# A helical minibinder on a bacterial nitroreductase domain

The surface covered by the binder was a long, largely hydrophobic target helix, with arginines at one end, tyrosines at the other, and loops and strands alongside. It belongs to a bacterial nitroreductase domain-containing protein. All structures and effects here came from a prediction model, so real binding may differ.

Target: MATGDLPADFLHDPGEQLNNLYLVVNNVEGISPGAYFYDRQTGSLQLLKAGNFRGNAGYLGLEQELPADASVDVFFLADLHDILERFGNRGYRAVQLEAGILGGRLYLSAYAQRLGATGLTFYDDDVVRFFSPHAKGKSAIFLVALGKSALQK

Starting binder, 88 residues: SDYYERLVKFKREATKEAKEVAKKEDSEDKEELLELLDELERIVEAGDGKAYIKWNQKMFEFVKKKGDFGVKQFQLYMDKLFDKMENN

In silico complex, binder last:
Amino acid sequence: MATGDLPADFLHDPGEQLNNLYLVVNNVEGISPGAYFYDRQTGSLQLLKAGNFRGNAGYLGLEQELPADASVDVFFLADLHDILERFGNRGYRAVQLEAGILGGRLYLSAYAQRLGATGLTFYDDDVVRFFSPHAKGKSAIFLVALGKSALQK
Amino acid sequence: SDYYERLVKFKREATKEAKEVAKKEDSEDKEELLELLDELERIVEAGDGKAYIKWNQKMFEFVKKKGDFGVKQFQLYMDKLFDKMENN
């Protein structure tokens, strides 16, 4: 993400906001590199850790170069324990359906900005540890790497 | 009705509307789009969120391959879905 406008349309959806967004920002104009929590209710970023986390992002995405080379890595996490208590077994499906909606918005935003977007697999528990203590107790659901590197085949 | 059932309902309705639009398109890519939307319809009827995430990736590959036609169709589906969610 090389723009400052991504969050506005992406994050004012009318859902239950079961997915929480955590970012590794590597190369975004106006945002210092680091690990962030994105507060969907306020549209603001909370810095969790300052620094260059390209290596960590690569590792978390199953040791791939794409997340390390991305402008932003967007991790979707959810408190599945709480969600399953509130909604039963269908809670997990609801989380994934919501993640897909958010992912679709993200893909369209990337295309509009001439950026690539690629969904990836990841090391579940390591993702949670990386964003902890803020992410303590959550489960990793989805990962999207964004940037010009994600345009490649 | 609960959140899961509302998500399935809105996705089902948005998918049906997107298929009706796709059927009227005058494009060589119409049949591939309809196949994607047929797959989506089955995924939504099953309530299979994991399959939906994978479908999104397939649809985005269609967008990258088909340019303006692809992006217009994906945006149309997403707009219809969001409209239903906001009005309920």

Substitutions always refer to the binder. Each mutant was made from, and compared with, the template, meaning the best design up to that point.

## Helix 1 and its neighbors

Y4V replaced a helix 1 tyrosine that lay against target R90, R93, A94 and L97. The mutant scored far below the template. The model could not place it reliably, perhaps because valine is too short to cover both the arginine stems and the hydrophobic residues beside them.

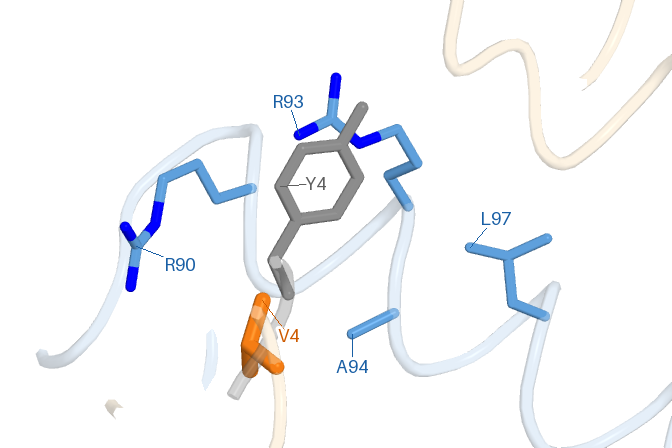
Y4V beside target R90, R93, A94 and L97, with the old side chain gray, the new one orange and target residues blue. Throughout, dashed lines are the polar contacts of just the one model drawn; the text goes by what most predictions agree on, which may be fewer bonds.

K50H/Y52W altered helix 3, where K50 made a backbone hydrogen bond to target Q96 and Y52 covered target L97, G100 and I101. The predicted effect was strongly negative, with no dependable binding mode. Tryptophan may have crowded the target helix, but the histidine could also have contributed.

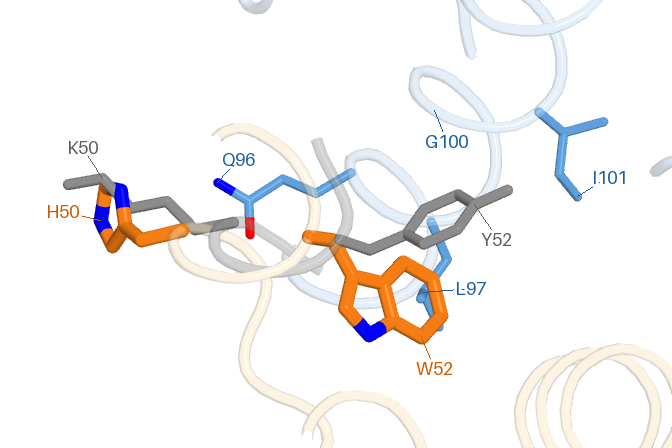
K50H/Y52W laid onto the template's pose, near target Q96, L97, G100 and I101.

In L7F/V63M, the original leucine touched target A94 and L97, and the valine, on helix 3, touched target Y111. This mutant was expected to be a much weaker binder. Its position was uncertain; either larger side chain might have overfilled a snug site.

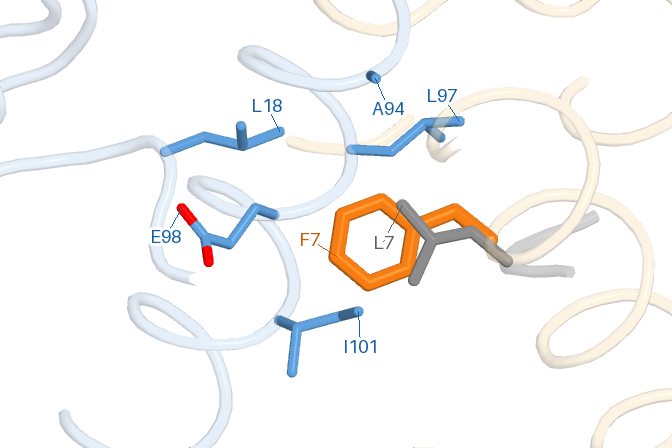
L7F among target L18, A94, L97, E98 and I101.

R6D/V8F changed two peripheral residues: R6 had no consistent target partner, and V8 only grazed target L97. The pair was predicted to be very damaging, leaving no credible complex. The original contacts do not explain why.

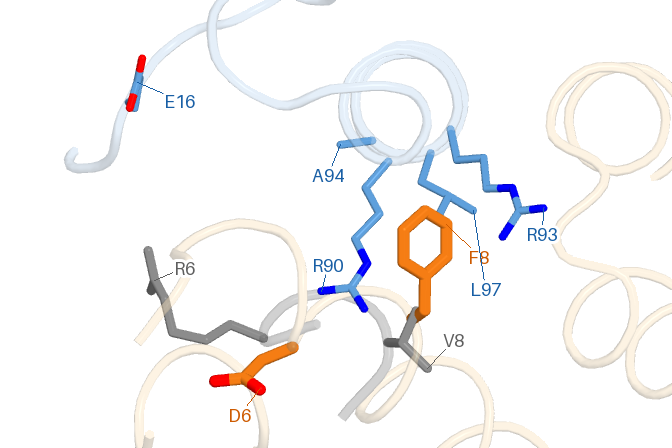
R6D/V8F near target E16, R90, R93, A94 and L97.

D2E/Y4N lengthened an aspartate with no stable target contact and removed the ring lying on target R90, R93, A94 and L97. Binding was predicted to be far weaker. No convincing pose emerged, consistent with a need for the ring, although D2E was not tested separately.

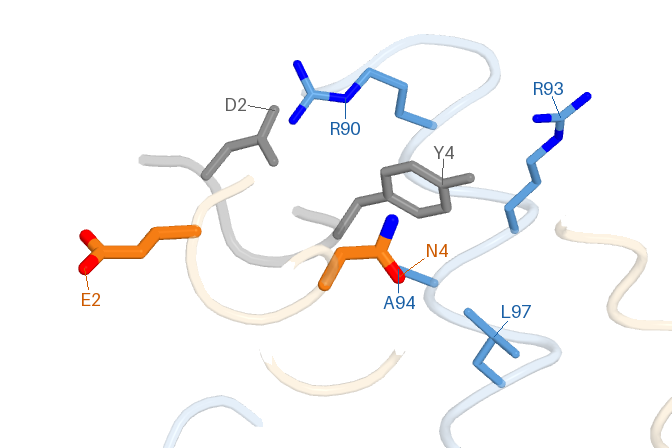
D2E/Y4N near target R90, R93, A94 and L97.

## Both flanks of the target helix

I53L/F82Y changed a helix 3 isoleucine touching target Q96 and F142, and a helix 4 phenylalanine touching target I101 and R105. It scored above the starting design and became the template. Both positions kept their partners, while L53 added target A99 and Y82 added target P14; binder Y52 lost target I101. A closer fit at either position could account for the gain.

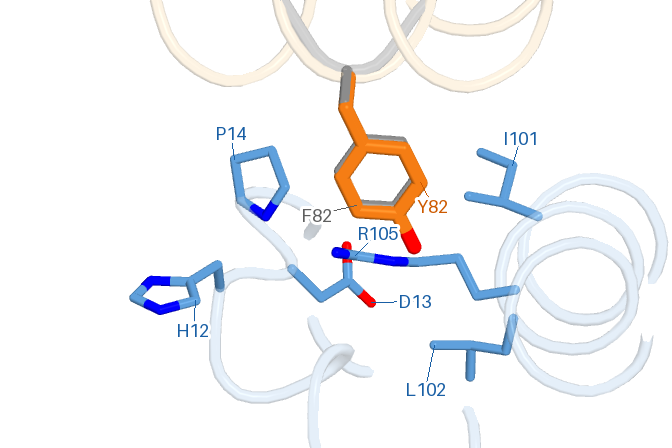
F82Y among target H12, D13, P14, I101, L102 and R105.

Y4T/N56K removed the ring over target R90, R93, A94 and L97, along with a helix 3 asparagine that hydrogen-bonded to the target's G100 backbone and touched its Y107. The predicted effect was severely negative, and the docking was unreliable. Losing the ring might have sufficed, though lysine may also fit poorly so near the target backbone.

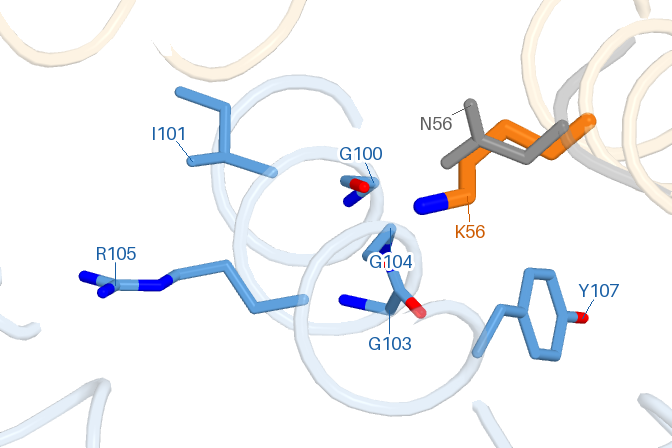
N56K laid onto the template's pose, near target G100, G103, G104 and Y107.

E5A/L7K took away a salt bridge to target R90 and a leucine resting on target A94 and L97. A far weaker binder was expected. The model settled on no clear arrangement, plausibly because the mutant both lost a charge pair and put a charge on a hydrophobic patch.

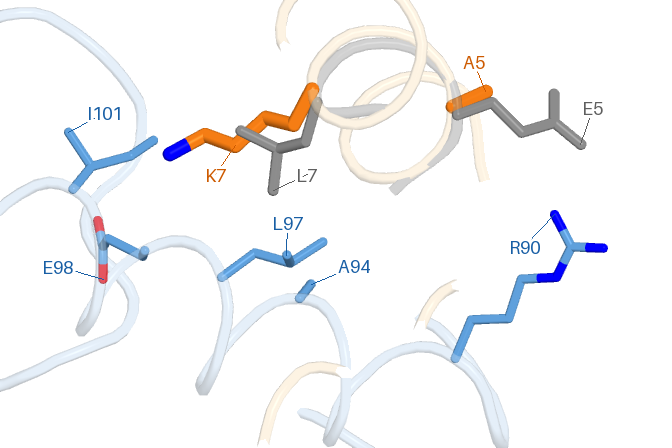
E5A/L7K near target R90, A94, L97, E98 and I101.

F74L shortened a helix 4 residue that leaned on target L108. It scored below the template. Leucine still reached L108, but contacts shifted elsewhere. Binder N56 and F60 lost their packing against target Y107 and Y111, respectively, and binder A46 lost its bond to target R93, while binder K64 gained one to the target's A150 backbone. The ring may have helped to seat the neighboring helix.

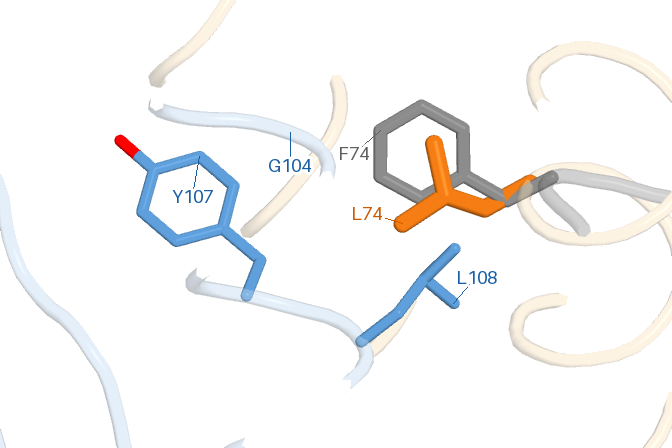
F74L beside target G104, Y107 and L108.

Y4F removed only the hydroxyl from the ring contacting target R90, R93, A94 and L97. The substitution was predicted to be advantageous and was carried forward. Phenylalanine kept the same partners, and farther away binder Y82 gained packing and a backbone hydrogen bond with target H12. Given the valine, asparagine and threonine mutants, the ring appeared to be the useful part of the tyrosine.

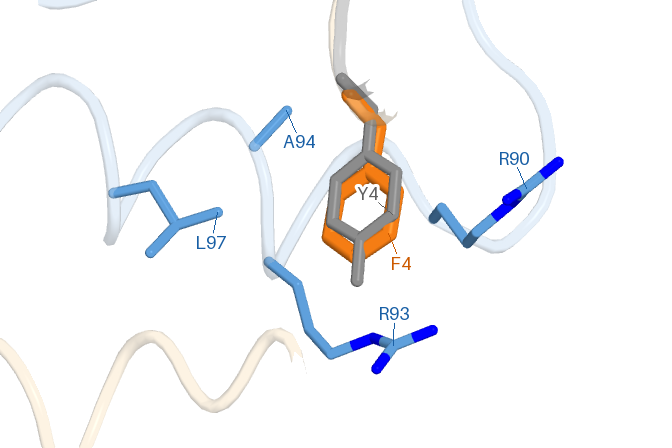
Y4F against target R90, R93, A94 and L97.

## Helices 3 and 4 and their surroundings

Y52E/E86K replaced a tyrosine lying on target L97 and G100 and a helix 4 glutamate then hydrogen-bonded to target H12. The mutant was predicted to bind more tightly and became the template. The new residues made little contact: E52 brushed target L97 and G100, and K86 brushed target P14. Binder Q57 now packed against target Y107 and binder Y82 bonded to target D13, although target Q96 lost its contacts with binder K50 and L53. The benefit may have been indirect, and could not be assigned to either substitution.

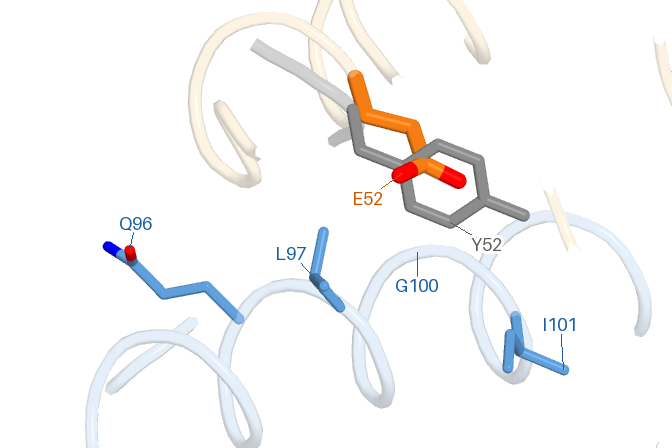
Y52E near target Q96, L97, G100 and I101.

K11M/E52Y changed a helix 1 lysine that touched target L97 and I101 and bonded to the L97 backbone, and restored tyrosine where glutamate skimmed target L97 and G100. The pair was predicted to be tolerated, scoring about level with the template, which was kept. Y52 covered target L97, G100 and I101, whereas M11 retained only packing on L97. Gains and losses may have canceled.

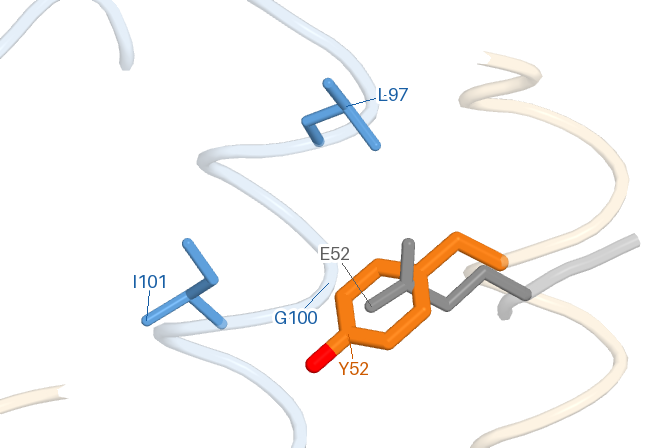
E52Y beside target L97, G100 and I101.

E52Y/N56P replaced that lightly engaged glutamate together with the asparagine contacting target G100 and Y107. It scored far below the template and had no trustworthy pose. Proline was the likelier cause, since it disrupts helices and cannot donate asparagine's hydrogen bond.

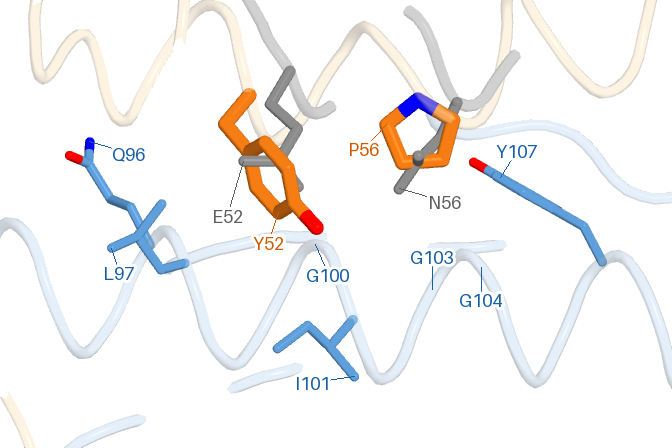
E52Y/N56P near target L97, G100, G103, G104 and Y107.

E52Y/M85L paired the same substitution near target L97 and G100 with a change to the helix 4 methionine spanning target P14 and I101. Much weaker binding was predicted. Y52 lay on L97 and G100, but L85 reached only I101, and binder Y3 lost its bond to the target's E16 backbone. Methionine's length may help secure this target loop, though M85L was never tested alone.

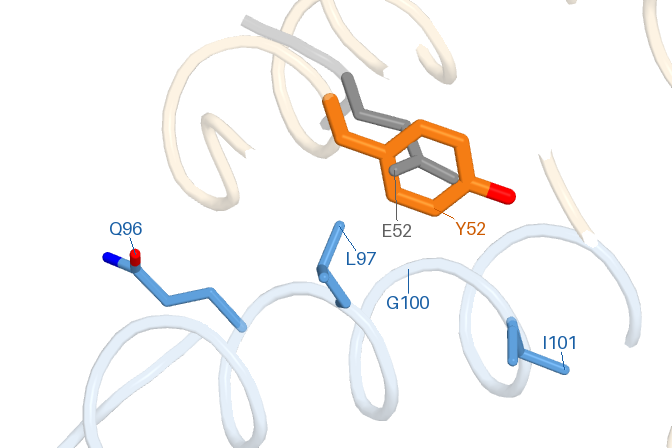
E52Y near target Q96, L97, G100 and I101.

In Q57M/V71L, the original helix 3 glutamine lay against target Y107 and hydrogen-bonded to it and to the target's G119 backbone; the helix 4 valine touched target Y111. The predicted effect was strongly negative. L71 still met Y111, but M57 merely rested on G119, and binder Y82 lost its bonds to target D13 and R105. The missing polar contacts offered a plausible explanation.

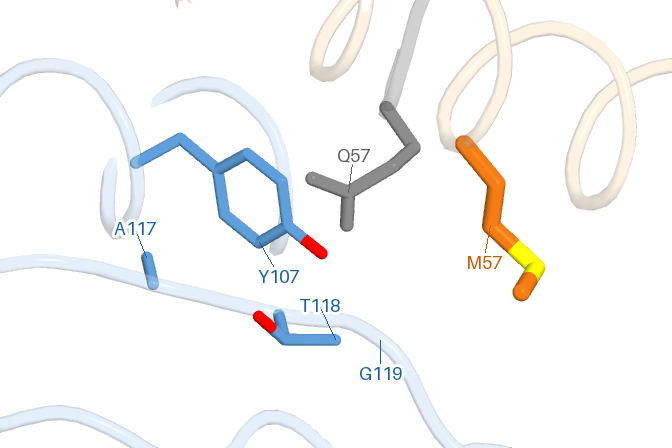
Q57M near target Y107, A117, T118 and G119.

Q57M alone removed the amide bonded to target Y107 and G119. It too scored far below the template. Methionine found packing against target G119, L120 and F142, which apparently could not replace the hydrogen bonds. This substitution was thus enough to explain the preceding result, leaving V71L unresolved.

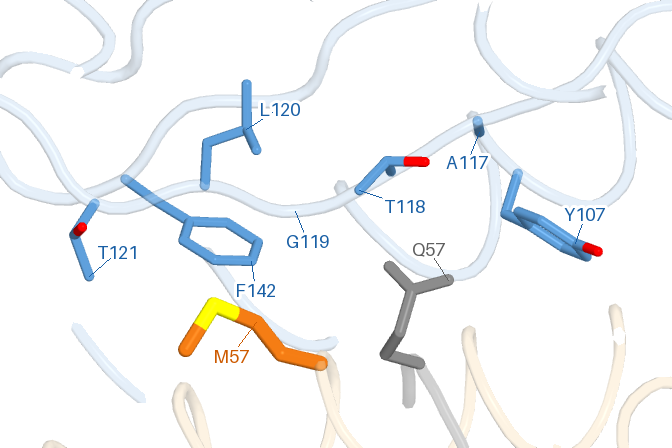
Q57M among target Y107, G119, L120 and F142.

K11M/L53M replaced the lysine on target L97 and I101 and the leucine on target A99 and F142. The mutant was expected to be a weaker binder. M53 added target Q96, but M11 touched only I101, without lysine's hydrogen bond, and binder Y82 let go of target D13. The lost bonds may have outweighed the added packing; the two substitutions' shares remained unclear.

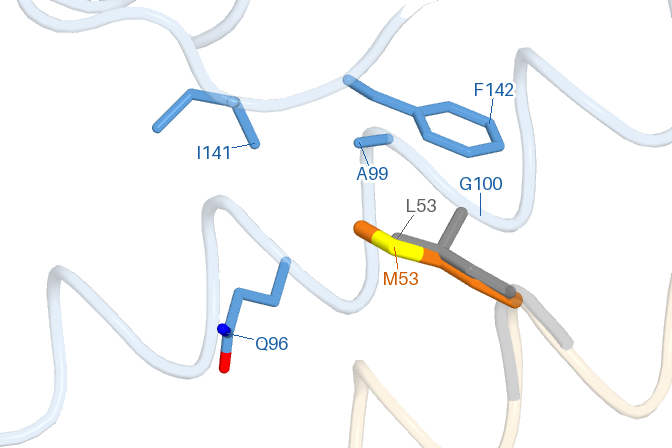
L53M beside target Q96, A99, G100, I141 and F142.

E5I/V71T changed the glutamate paired with target R90 and the valine against target Y111. It was predicted to be highly damaging. I5 touched R90 without a salt bridge, T71 scarcely met Y111, and binder Y82 lost its bonds to target D13 and R105. Each substitution plausibly mismatched its site, one removing a useful charge and the other adding polarity to a hydrophobic contact.

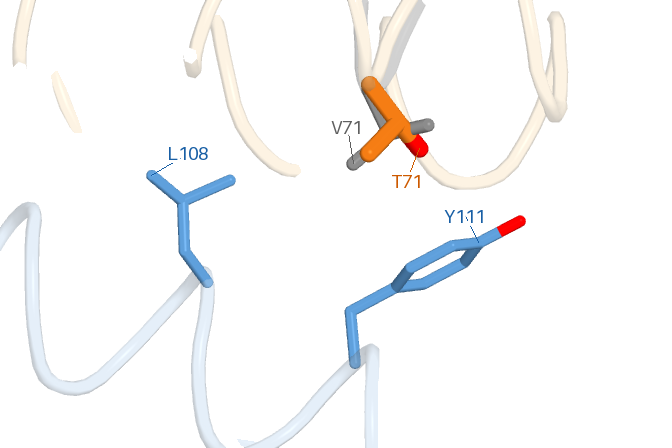
V71T near target L108 and Y111.

## The whole interface

The best design carried Y4F/Y52E/I53L/F82Y/E86K. It scored far above the starting binder, and its interface was modelled with confidence.

Final binder: SDYFERLVKFKREATKEAKEVAKKEDSEDKEELLELLDELERIVEAGDGKAELKWNQKMFEFVKKKGDFGVKQFQLYMDKLYDKMKNN

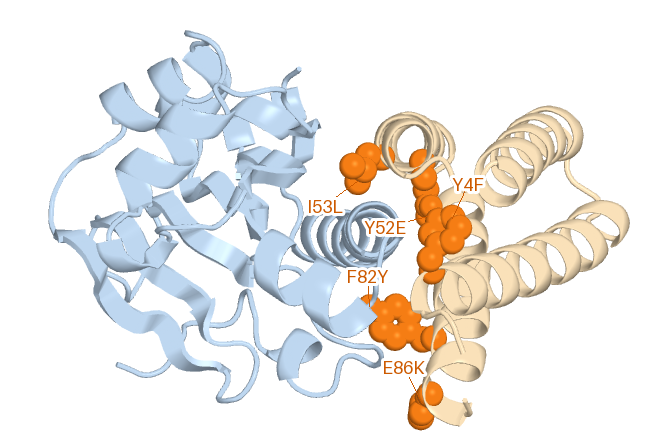
The final complex, with the target pale blue, the binder pale orange and side chains that differ from the start as orange spheres.

The predictions favored hydrophobic cover along the target helix. The clearest preferences were phenylalanine at binder position 4, over target R90, R93, A94 and L97, and at 74, beside target L108. The best design also placed L7 on target A94 and L97, L53 on target A99 and F142, F60, V63 and V71 around target Y111, and M78, L81 and M85 on target I101.

Among polar binder residues, Q57, bonded to target Y107 and G119, had the strongest support. Paired substitutions suggested, less firmly, keeping E5 opposite target R90, N56 against target G100, and Y82 between target D13 and R105. Binder Y3 and K11 supplied further hydrogen bonds, while position 52 could hold glutamate or tyrosine.

The predictions disfavored a small side chain at binder position 4, leucine at 74 and methionine at 57. With less certainty, they also argued against bulk or charge at 7, proline or lysine at 56, threonine at 71 and a shorter residue at 85.